The target, 5-carboxymethyl-2-hydroxymuconate isomerase from an unclassified Flavobacterium: MPHFVIDCSENVIRLKSADDIMQEVFNAALSTELFIPSEIKVRINPFSYYNNGNSLNDFIHVFGYILEGRDTDQKAQLSKAIVSKLNATLPEVPVISINIKDFEKASYCNKTMV

The starting antibody Fv, numbered sequentially along each chain: VH: QVQLQESGPGLVKPSETLSLTCTVSGGSDSGDIIYLGWIRQPPGKGLEWIGSINEFGFTSYNPSLKSRVTISVDTSKNQFSLKMNSMTAADTAVYYCARREIRVRFLPRGMDYVEKDYWGQGTLVTVSS VL: QSALTQPPSVSGAPGQRVAISCTGSSAITFGDGYNHWYQQLPRTAPKLLIYGDSNRASGVPDRFSGSQSGTSASLVITGLQPEDEADYFCQSYDQSLLSYVFGTGTKVTVL

The predicted pose of the binder on its target:
Amino acid sequence: MPHFVIDCSENVIRLKSADDIMQEVFNAALSTELFIPSEIKVRINPFSYYNNGNSLNDFIHVFGYILEGRDTDQKAQLSKAIVSKLNATLPEVPVISINIKDFEKASYCNKTMV
Amino acid sequence: QVQLQESGPGLVKPSETLSLTCTVSGGSDSGDIIYLGWIRQPPGKGLEWIGSINEFGFTSYNPSLKSRVTISVDTSKNQFSLKMNSMTAADTAVYYCARREIRVRFLPRGMDYVEKDYWGQGTLVTVSS
Amino acid sequence: QSALTQPPSVSGAPGQRVAISCTGSSAITFGDGYNHWYQQLPRTAPKLLIYGDSNRASGVPDRFSGSQSGTSASLVITGLQPEDEADYFCQSYDQSLLSYVFGTGTKVTVL
């Protein structure tokens, strides 16, 4: 049940389609062997309005939310896999970053649990 | 067609290190996700996953073996390797290398999902004095 | 670490239906694409039979099917053929280990 939410400047999806970008993030997450295909959720938010401090340069930031239980090395592998794949696909984007946050298993709920 | 071949010694002394190499030949005819793994099977018994390495060099290991296992890849030779330290008689098994190819493409109503696997013939490693 | 338990053997006559169960602890995840099955013919390497719960690998006839319920999975062979005589291994994901694990294996004998 990992969720990867991709925020980017709108120009990014003109360089590569939103579907291709989502596919690359999906493949990078899958490549870690931490998840199975059916549980990986990916979506993208292209922003028309943003500011990167003192710049309007293109950006991509991925918010990764995963179930607790992975160690720091596993999360670092996941972060590196996603950023590396995005950088290889979109080398002209100067700002590419990710953060990984655990969600608590005890408070997690989905439709099948009710 | 993708083919895998294990190479390495068939006999290892107790406490020594096992070193095996898998040579991969042929092209891929499926998706972009590749796992390269090692699996062992003691004679007359079941399969045990040892670990894997992905195309970026990231490894995953069976937690019960992790302290003594190292998997590495040499892309220039189309090879990946297994090292297992501190071998004992309990490690006597047929050792297989394997390649998993996974392709997933999003569709409006789900995904196109294909897996393929390729295994070497296996090599018997005996741990004996 | 966590074992998936399978019956050691099952048998059937040609044309019959056999089912192979695979059960595990609550740490084992079946369903949602976690369950795989492997076939190992005598003196050969294993090969993928079923992946992602119910998808047949290339060349696998439709008499092989997989299903899952709770902490168990089942491989069903209908119309049993002599060439189906093999060992069959369940594989699923252990959430506590964060890794795939193999079942204990089941020998199918065709009578």

The site ran along a target helix bearing Gln23, Phe26, Leu30 and Ser31, then through the Glu33 loop to Glu39. The heavy chain covered the helix and Glu33, while the light chain met Ile36, Ser38 and Glu39. All structures and binding effects were computed, not measured.

Step 1 paired heavy-chain Ile33Asn and Tyr35His in CDR-H1, and predicted binding went down. The isoleucine had rested on target Asn27, Leu30 and Ser31, and the tyrosine had hydrogen-bonded to the Leu30 backbone. The mutant could not be placed reliably, so lost hydrophobic cover is only a possible cause. The starting design remained the parent.

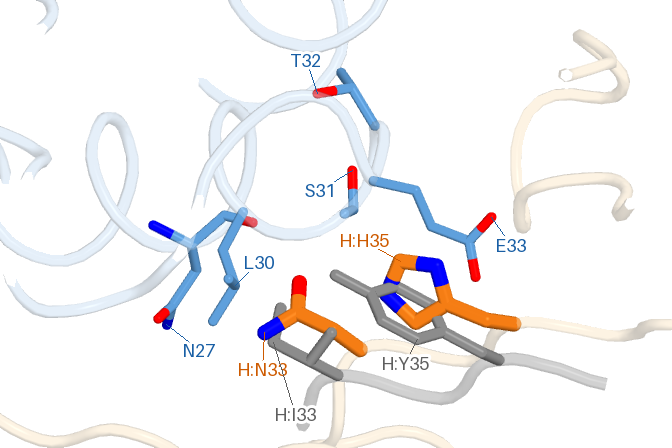
Heavy-chain Ile33Asn and Tyr35His near target Asn27, Leu30, Ser31 and Glu33, with old side chains gray, new ones orange and target residues blue. In every panel, a dashed line is a polar contact in that particular model; the text follows the consensus of the predictions, so the two can differ.

In step 2, the predicted effect of light-chain Gln95Tyr on binding was positive. This CDR-L3 glutamine had only grazed target Leu67, whereas tyrosine lay against Phe35 and Ile36, a hydrophobic patch that plausibly suits a ring. The pose shifted, bringing heavy-chain Phe56 onto target Ala81 and Ser84 and bonding heavy-chain Tyr35 to the target Ser31 backbone, at the cost of some contacts with Glu33, Pro37 and Ser38. This became the parent.

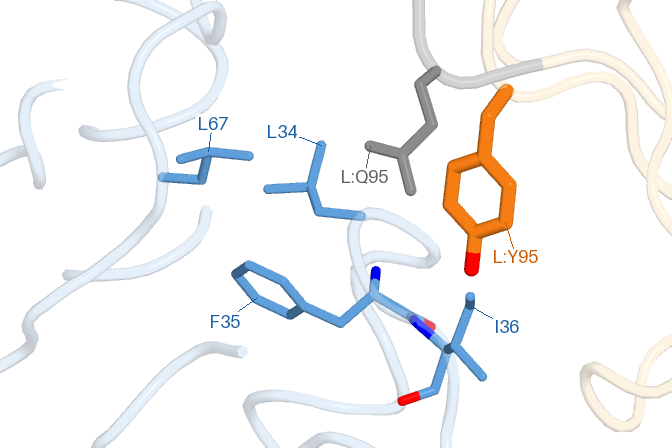
Light-chain Gln95Tyr with target Leu34, Phe35, Ile36 and Leu67.

When step 3 applied heavy-chain Arg105Leu and light-chain Leu98Pro, binding was predicted to fall. These CDR3 residues had merely brushed target Gln23 and Gln74, respectively, and no dependable pose emerged. Proline may have distorted CDR-L3, but the contacts offered no explanation. Neither mutation was kept.

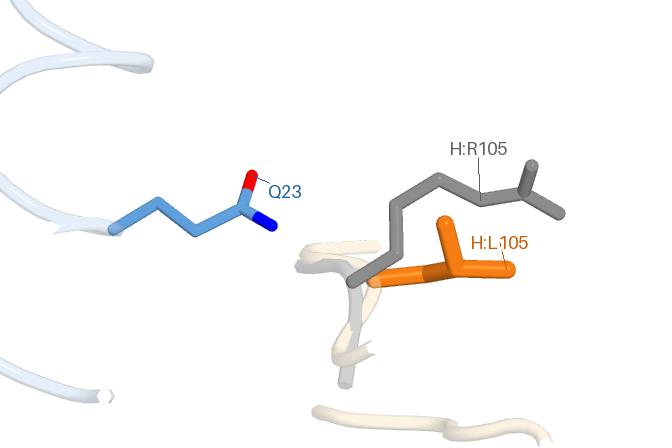
Heavy-chain Arg105Leu beside target Gln23.

Step 4 made light-chain Tyr93Arg in CDR-L3, and computed binding stayed put. Both residues hydrogen-bonded to the backbone of target Glu33, suggesting that either long donor could serve. The parent was unchanged.

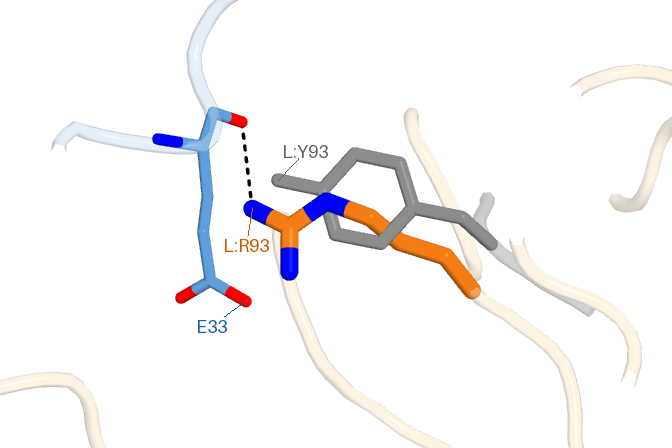
Light-chain Tyr93Arg beside target Glu33.

In step 5, the modelled effect of heavy-chain Phe106Ser with light-chain Tyr93Asp was strongly negative. The CDR-H3 phenylalanine had covered target Met22, Gln23 and Phe26. Serine offers little nonpolar surface, and aspartate would put a negative charge near target Glu33. Either could have hurt, though there was no trustworthy pose to check. The pair was dropped.

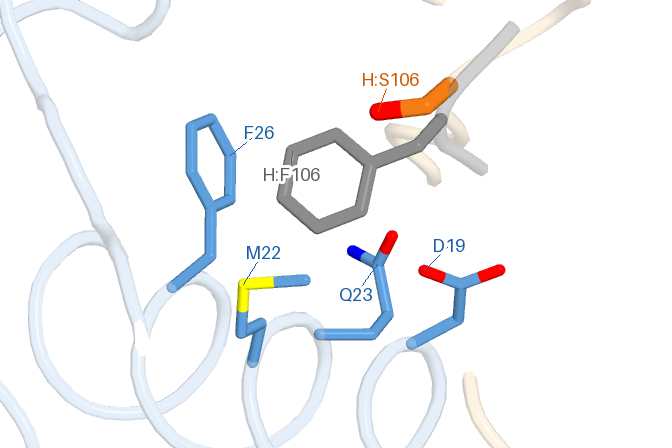
Heavy-chain Phe106Ser with target Asp19, Met22, Gln23 and Phe26.

When step 6 applied heavy-chain Phe106Val and light-chain Asp53Asn, binding was predicted to rise. Valine gave up target Met22 but kept the Phe26 packing and its backbone hydrogen bond to Gln23, while neighbouring heavy-chain Arg105 gained a salt bridge with target Asp20. The CDR-L2 position had no lasting contact before or after. A smaller hydrophobe may have let CDR-H3 settle, although neither mutation was tested alone. Both were carried forward.

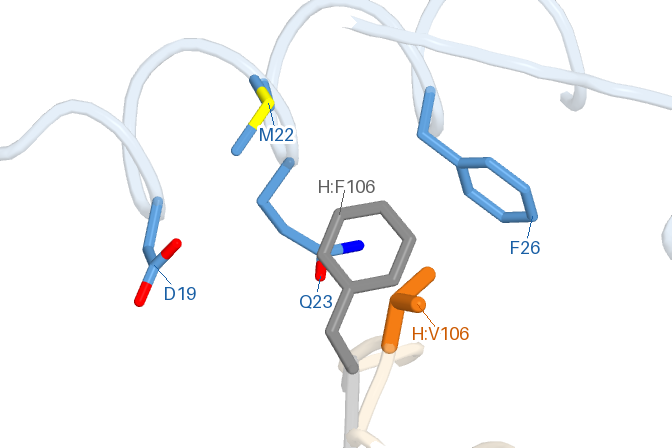
Heavy-chain Phe106Val with target Asp19, Met22, Gln23 and Phe26.

Step 7 combined heavy-chain Phe58Ile with light-chain Tyr34Asn, and predicted binding went up. In CDR-H2, isoleucine kept target Gln77 but released Lys80 and Ala81; in CDR-L1, asparagine abandoned target Pro37. New hydrogen bonds joined heavy-chain Ser60 to target Glu33 and light-chain Asp32 to target Ser38, so shedding bulk perhaps helped polar neighbours engage. Both mutations entered the parent.

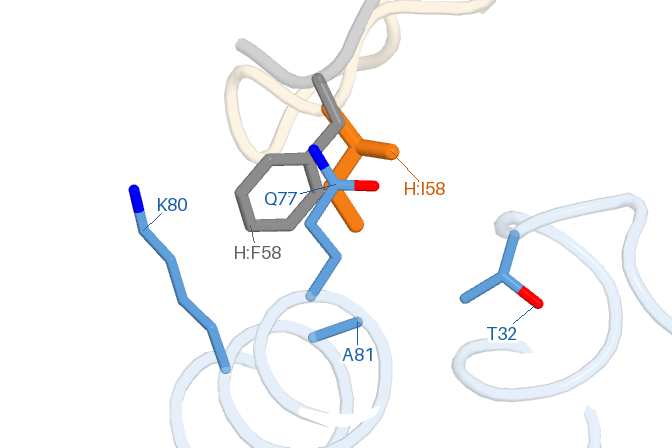
Heavy-chain Phe58Ile with target Thr32, Gln77, Lys80 and Ala81.

In step 8, the computed effect of heavy-chain Tyr35Phe and Arg105Pro was sharply negative. Phenylalanine still lay on target Ser31 and Glu33 but had no hydroxyl for the Ser31 backbone, and proline forfeited the salt bridge to target Asp20. The pose moved, pulling heavy-chain Phe56 off target Ala81 and Ser84. New contacts with Glu33 and Leu30 apparently did not compensate, and the parent stood.

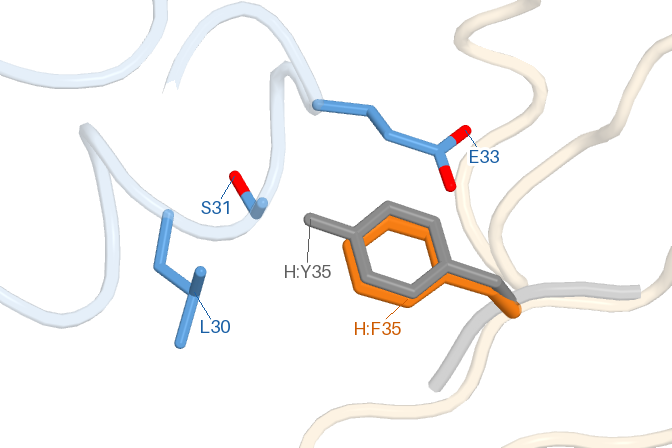
Heavy-chain Tyr35Phe with target Leu30, Ser31 and Glu33, the old binder overlaid on the new pose.

When step 9 applied heavy-chain Ile58Tyr and light-chain Asp32His, predicted binding stayed flat. Tyrosine met target Gln77 as isoleucine had, while histidine kept Ile36 but lost Pro37 and the hydrogen bonding to Ser38. Target Glu33 traded heavy-chain Ser60 for a salt bridge with heavy-chain Arg100, which may have offset the loss. Neither mutation was adopted.

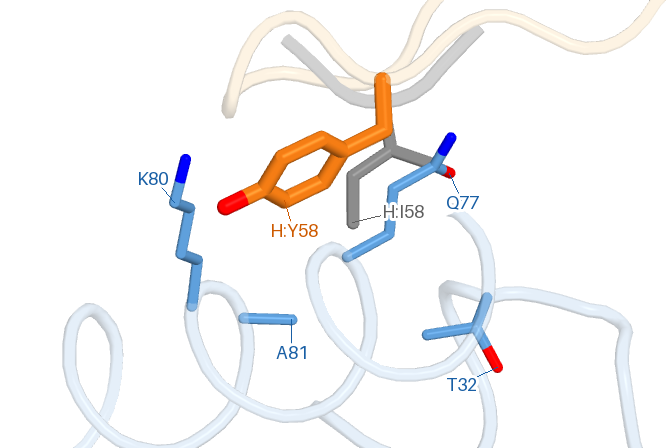
Heavy-chain Ile58Tyr with target Thr32, Gln77, Lys80 and Ala81.

Step 10 put light-chain Leu98Tyr and Tyr100Lys into CDR-L3, and modelled binding dropped steeply. The leucine's contact with target Leu34 gave way to tyrosine on Gly69 and Arg70. Lysine formed a salt bridge with target Glu33, replacing a ring that had both packed against it and hydrogen-bonded to it, and heavy-chain hydrogen bonds rearranged. Charge pairing seemingly could not make up for the disturbed fit, and both were discarded.

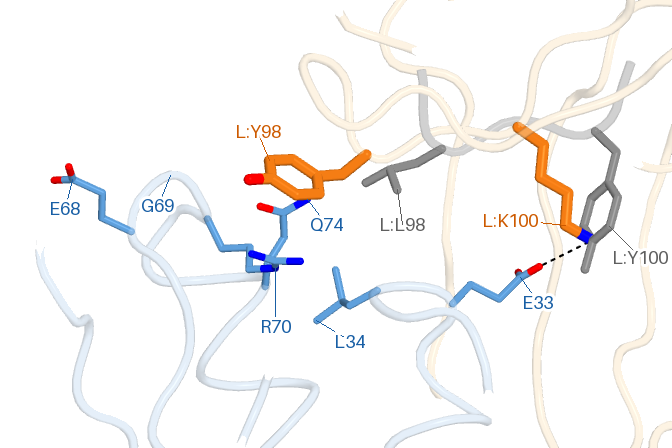
Light-chain Leu98Tyr and Tyr100Lys with target Glu33, Leu34, Gly69 and Arg70.

In step 11, the predicted effect of heavy-chain Ile33Leu was neutral. Both isomers covered target Asn27, Leu30 and Ser31, so aliphatic surface probably mattered more than branching. The parent kept isoleucine.

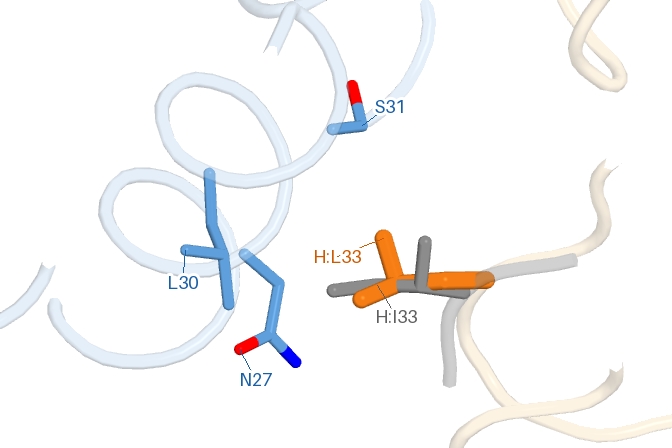
Heavy-chain Ile33Leu with target Asn27, Leu30 and Ser31.

When step 12 applied heavy-chain Gly57Asn in CDR-H2 and Asp112Leu in CDR-H3, computed binding went up. Neither position touched the target consistently before or after, though heavy-chain Val104 gained packing against target Leu30. The contacts explained little, and an indirect effect on loop shape is possible. Both joined the parent.

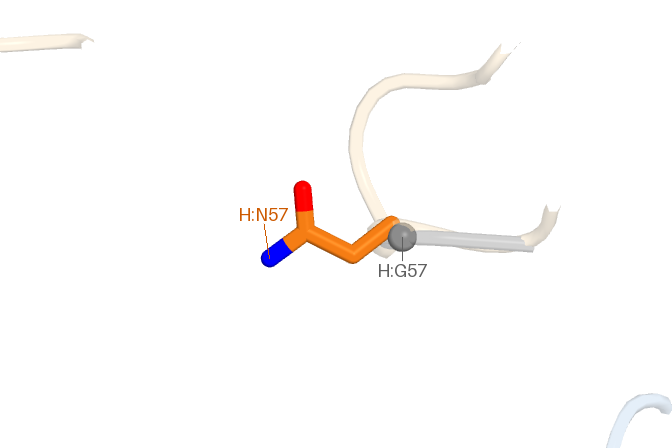
Heavy-chain Gly57Asn, with no target residue near enough to draw.

Step 13 made heavy-chain Val106Thr, and predicted binding went down. Threonine kept the backbone bond to target Gln23 and added a side-chain bond, but lost Phe26, while heavy-chain Val104 lost its own backbone bond to Gln23. Since threonine and valine are nearly the same shape, the position likely needed nonpolar character. Valine stayed.

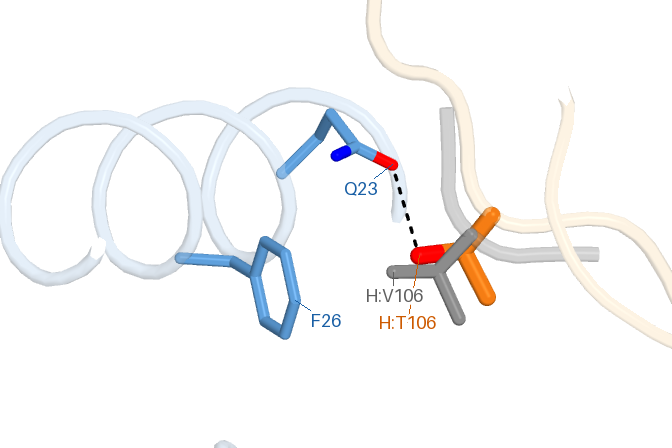
Heavy-chain Val106Thr with target Gln23 and Phe26.

In step 14, the modelled effect of heavy-chain Ser52Asn and Val106Ile was neutral. Isoleucine reproduced valine's contacts with target Gln23 and Phe26, consistent with a hydrophobic preference. In CDR-H2, asparagine hydrogen-bonded to target Glu33, which serine had scarcely reached, but the pair brought no net gain and was not retained.

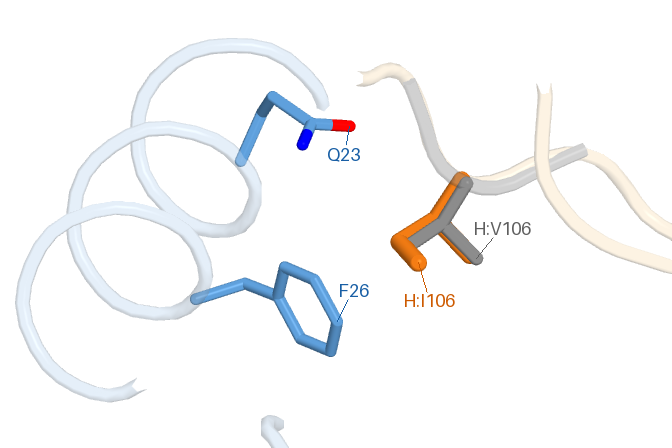
Heavy-chain Val106Ile with target Gln23 and Phe26.

When step 15 applied heavy-chain Phe56His and light-chain Asp32Gln, binding was predicted to fall sharply. The CDR-H2 phenylalanine had spanned target Ala81, Ser84 and Lys85, whereas the smaller, more polar histidine reached only Ala81. Glutamine just skimmed target Ile36 and Ser38, losing aspartate's packing and hydrogen bond. Either loss could have been responsible, and the parent stood.

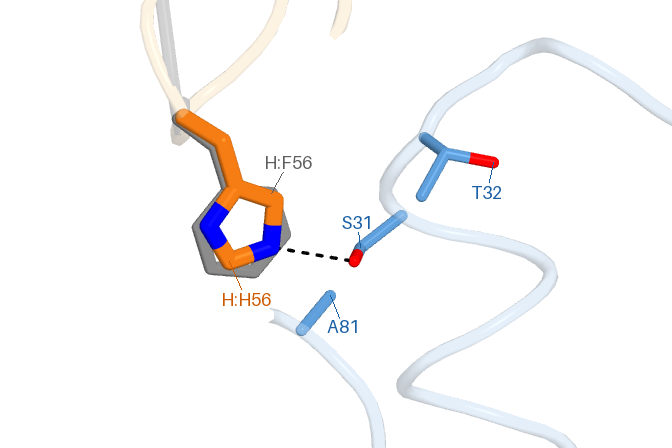
Heavy-chain Phe56His with target Ser31, Thr32 and Ala81, the old binder overlaid on the new pose.

Step 16 made heavy-chain Arg100Gln in CDR-H3, and computed binding went down. Arginine's marginal contact with target Glu33 disappeared, while heavy-chain Val104 picked up target Phe26. These contacts hardly explained the decline, but a positive charge near the glutamate may have helped at a distance. Arginine stayed.

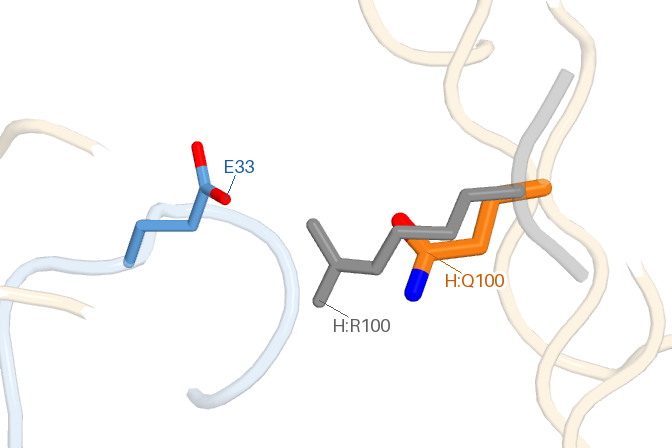
Heavy-chain Arg100Gln beside target Glu33.

The best design was the parent from step 12, carrying heavy-chain Gly57Asn, Phe58Ile, Phe106Val and Asp112Leu with light-chain Tyr34Asn, Asp53Asn and Gln95Tyr. Its predicted binding was far better than the starting design's, and its interface was modelled with moderate confidence.

Its sequence: VH: QVQLQESGPGLVKPSETLSLTCTVSGGSDSGDIIYLGWIRQPPGKGLEWIGSINEFNITSYNPSLKSRVTISVDTSKNQFSLKMNSMTAADTAVYYCARREIRVRVLPRGMLYVEKDYWGQGTLVTVSS VL: QSALTQPPSVSGAPGQRVAISCTGSSAITFGDGNNHWYQQLPRTAPKLLIYGNSNRASGVPDRFSGSQSGTSASLVITGLQPEDEADYFCQSYDYSLLSYVFGTGTKVTVL

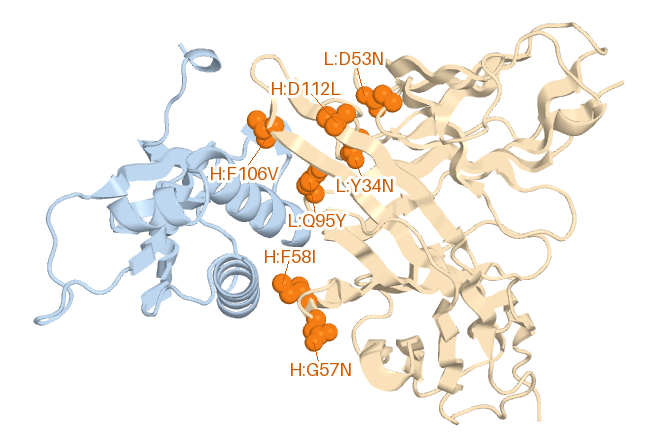
The final complex, with the target pale blue, the binder pale orange and side chains that differ from the start as orange spheres.

Against this target, the predictions favored hydrophobic contact spread across the site: isoleucine or leucine at heavy-chain 33 over target Leu30, valine or isoleucine at heavy-chain 106 against Phe26, phenylalanine at heavy-chain 56 along the Ala81 helix, and tyrosine at light-chain 95 on Phe35 and Ile36. Around target Glu33, they favored arginine at heavy-chain 100 and a long hydrogen-bond donor at light-chain 93. Paired mutations gave less certain support for heavy-chain Tyr35 at target Ser31, heavy-chain Arg105 at Asp20, and light-chain Leu98 and Tyr100 at Leu34 and Glu33. The predictions argued against polar residues at heavy-chain 106 and, from paired mutations only, against polar residues at heavy-chain 33 and 56 or the prolines tried in the CDR3 loops. They did not reward a new hydrogen bond or salt bridge bought at the expense of the packing on target Phe26 or the Glu33 loop.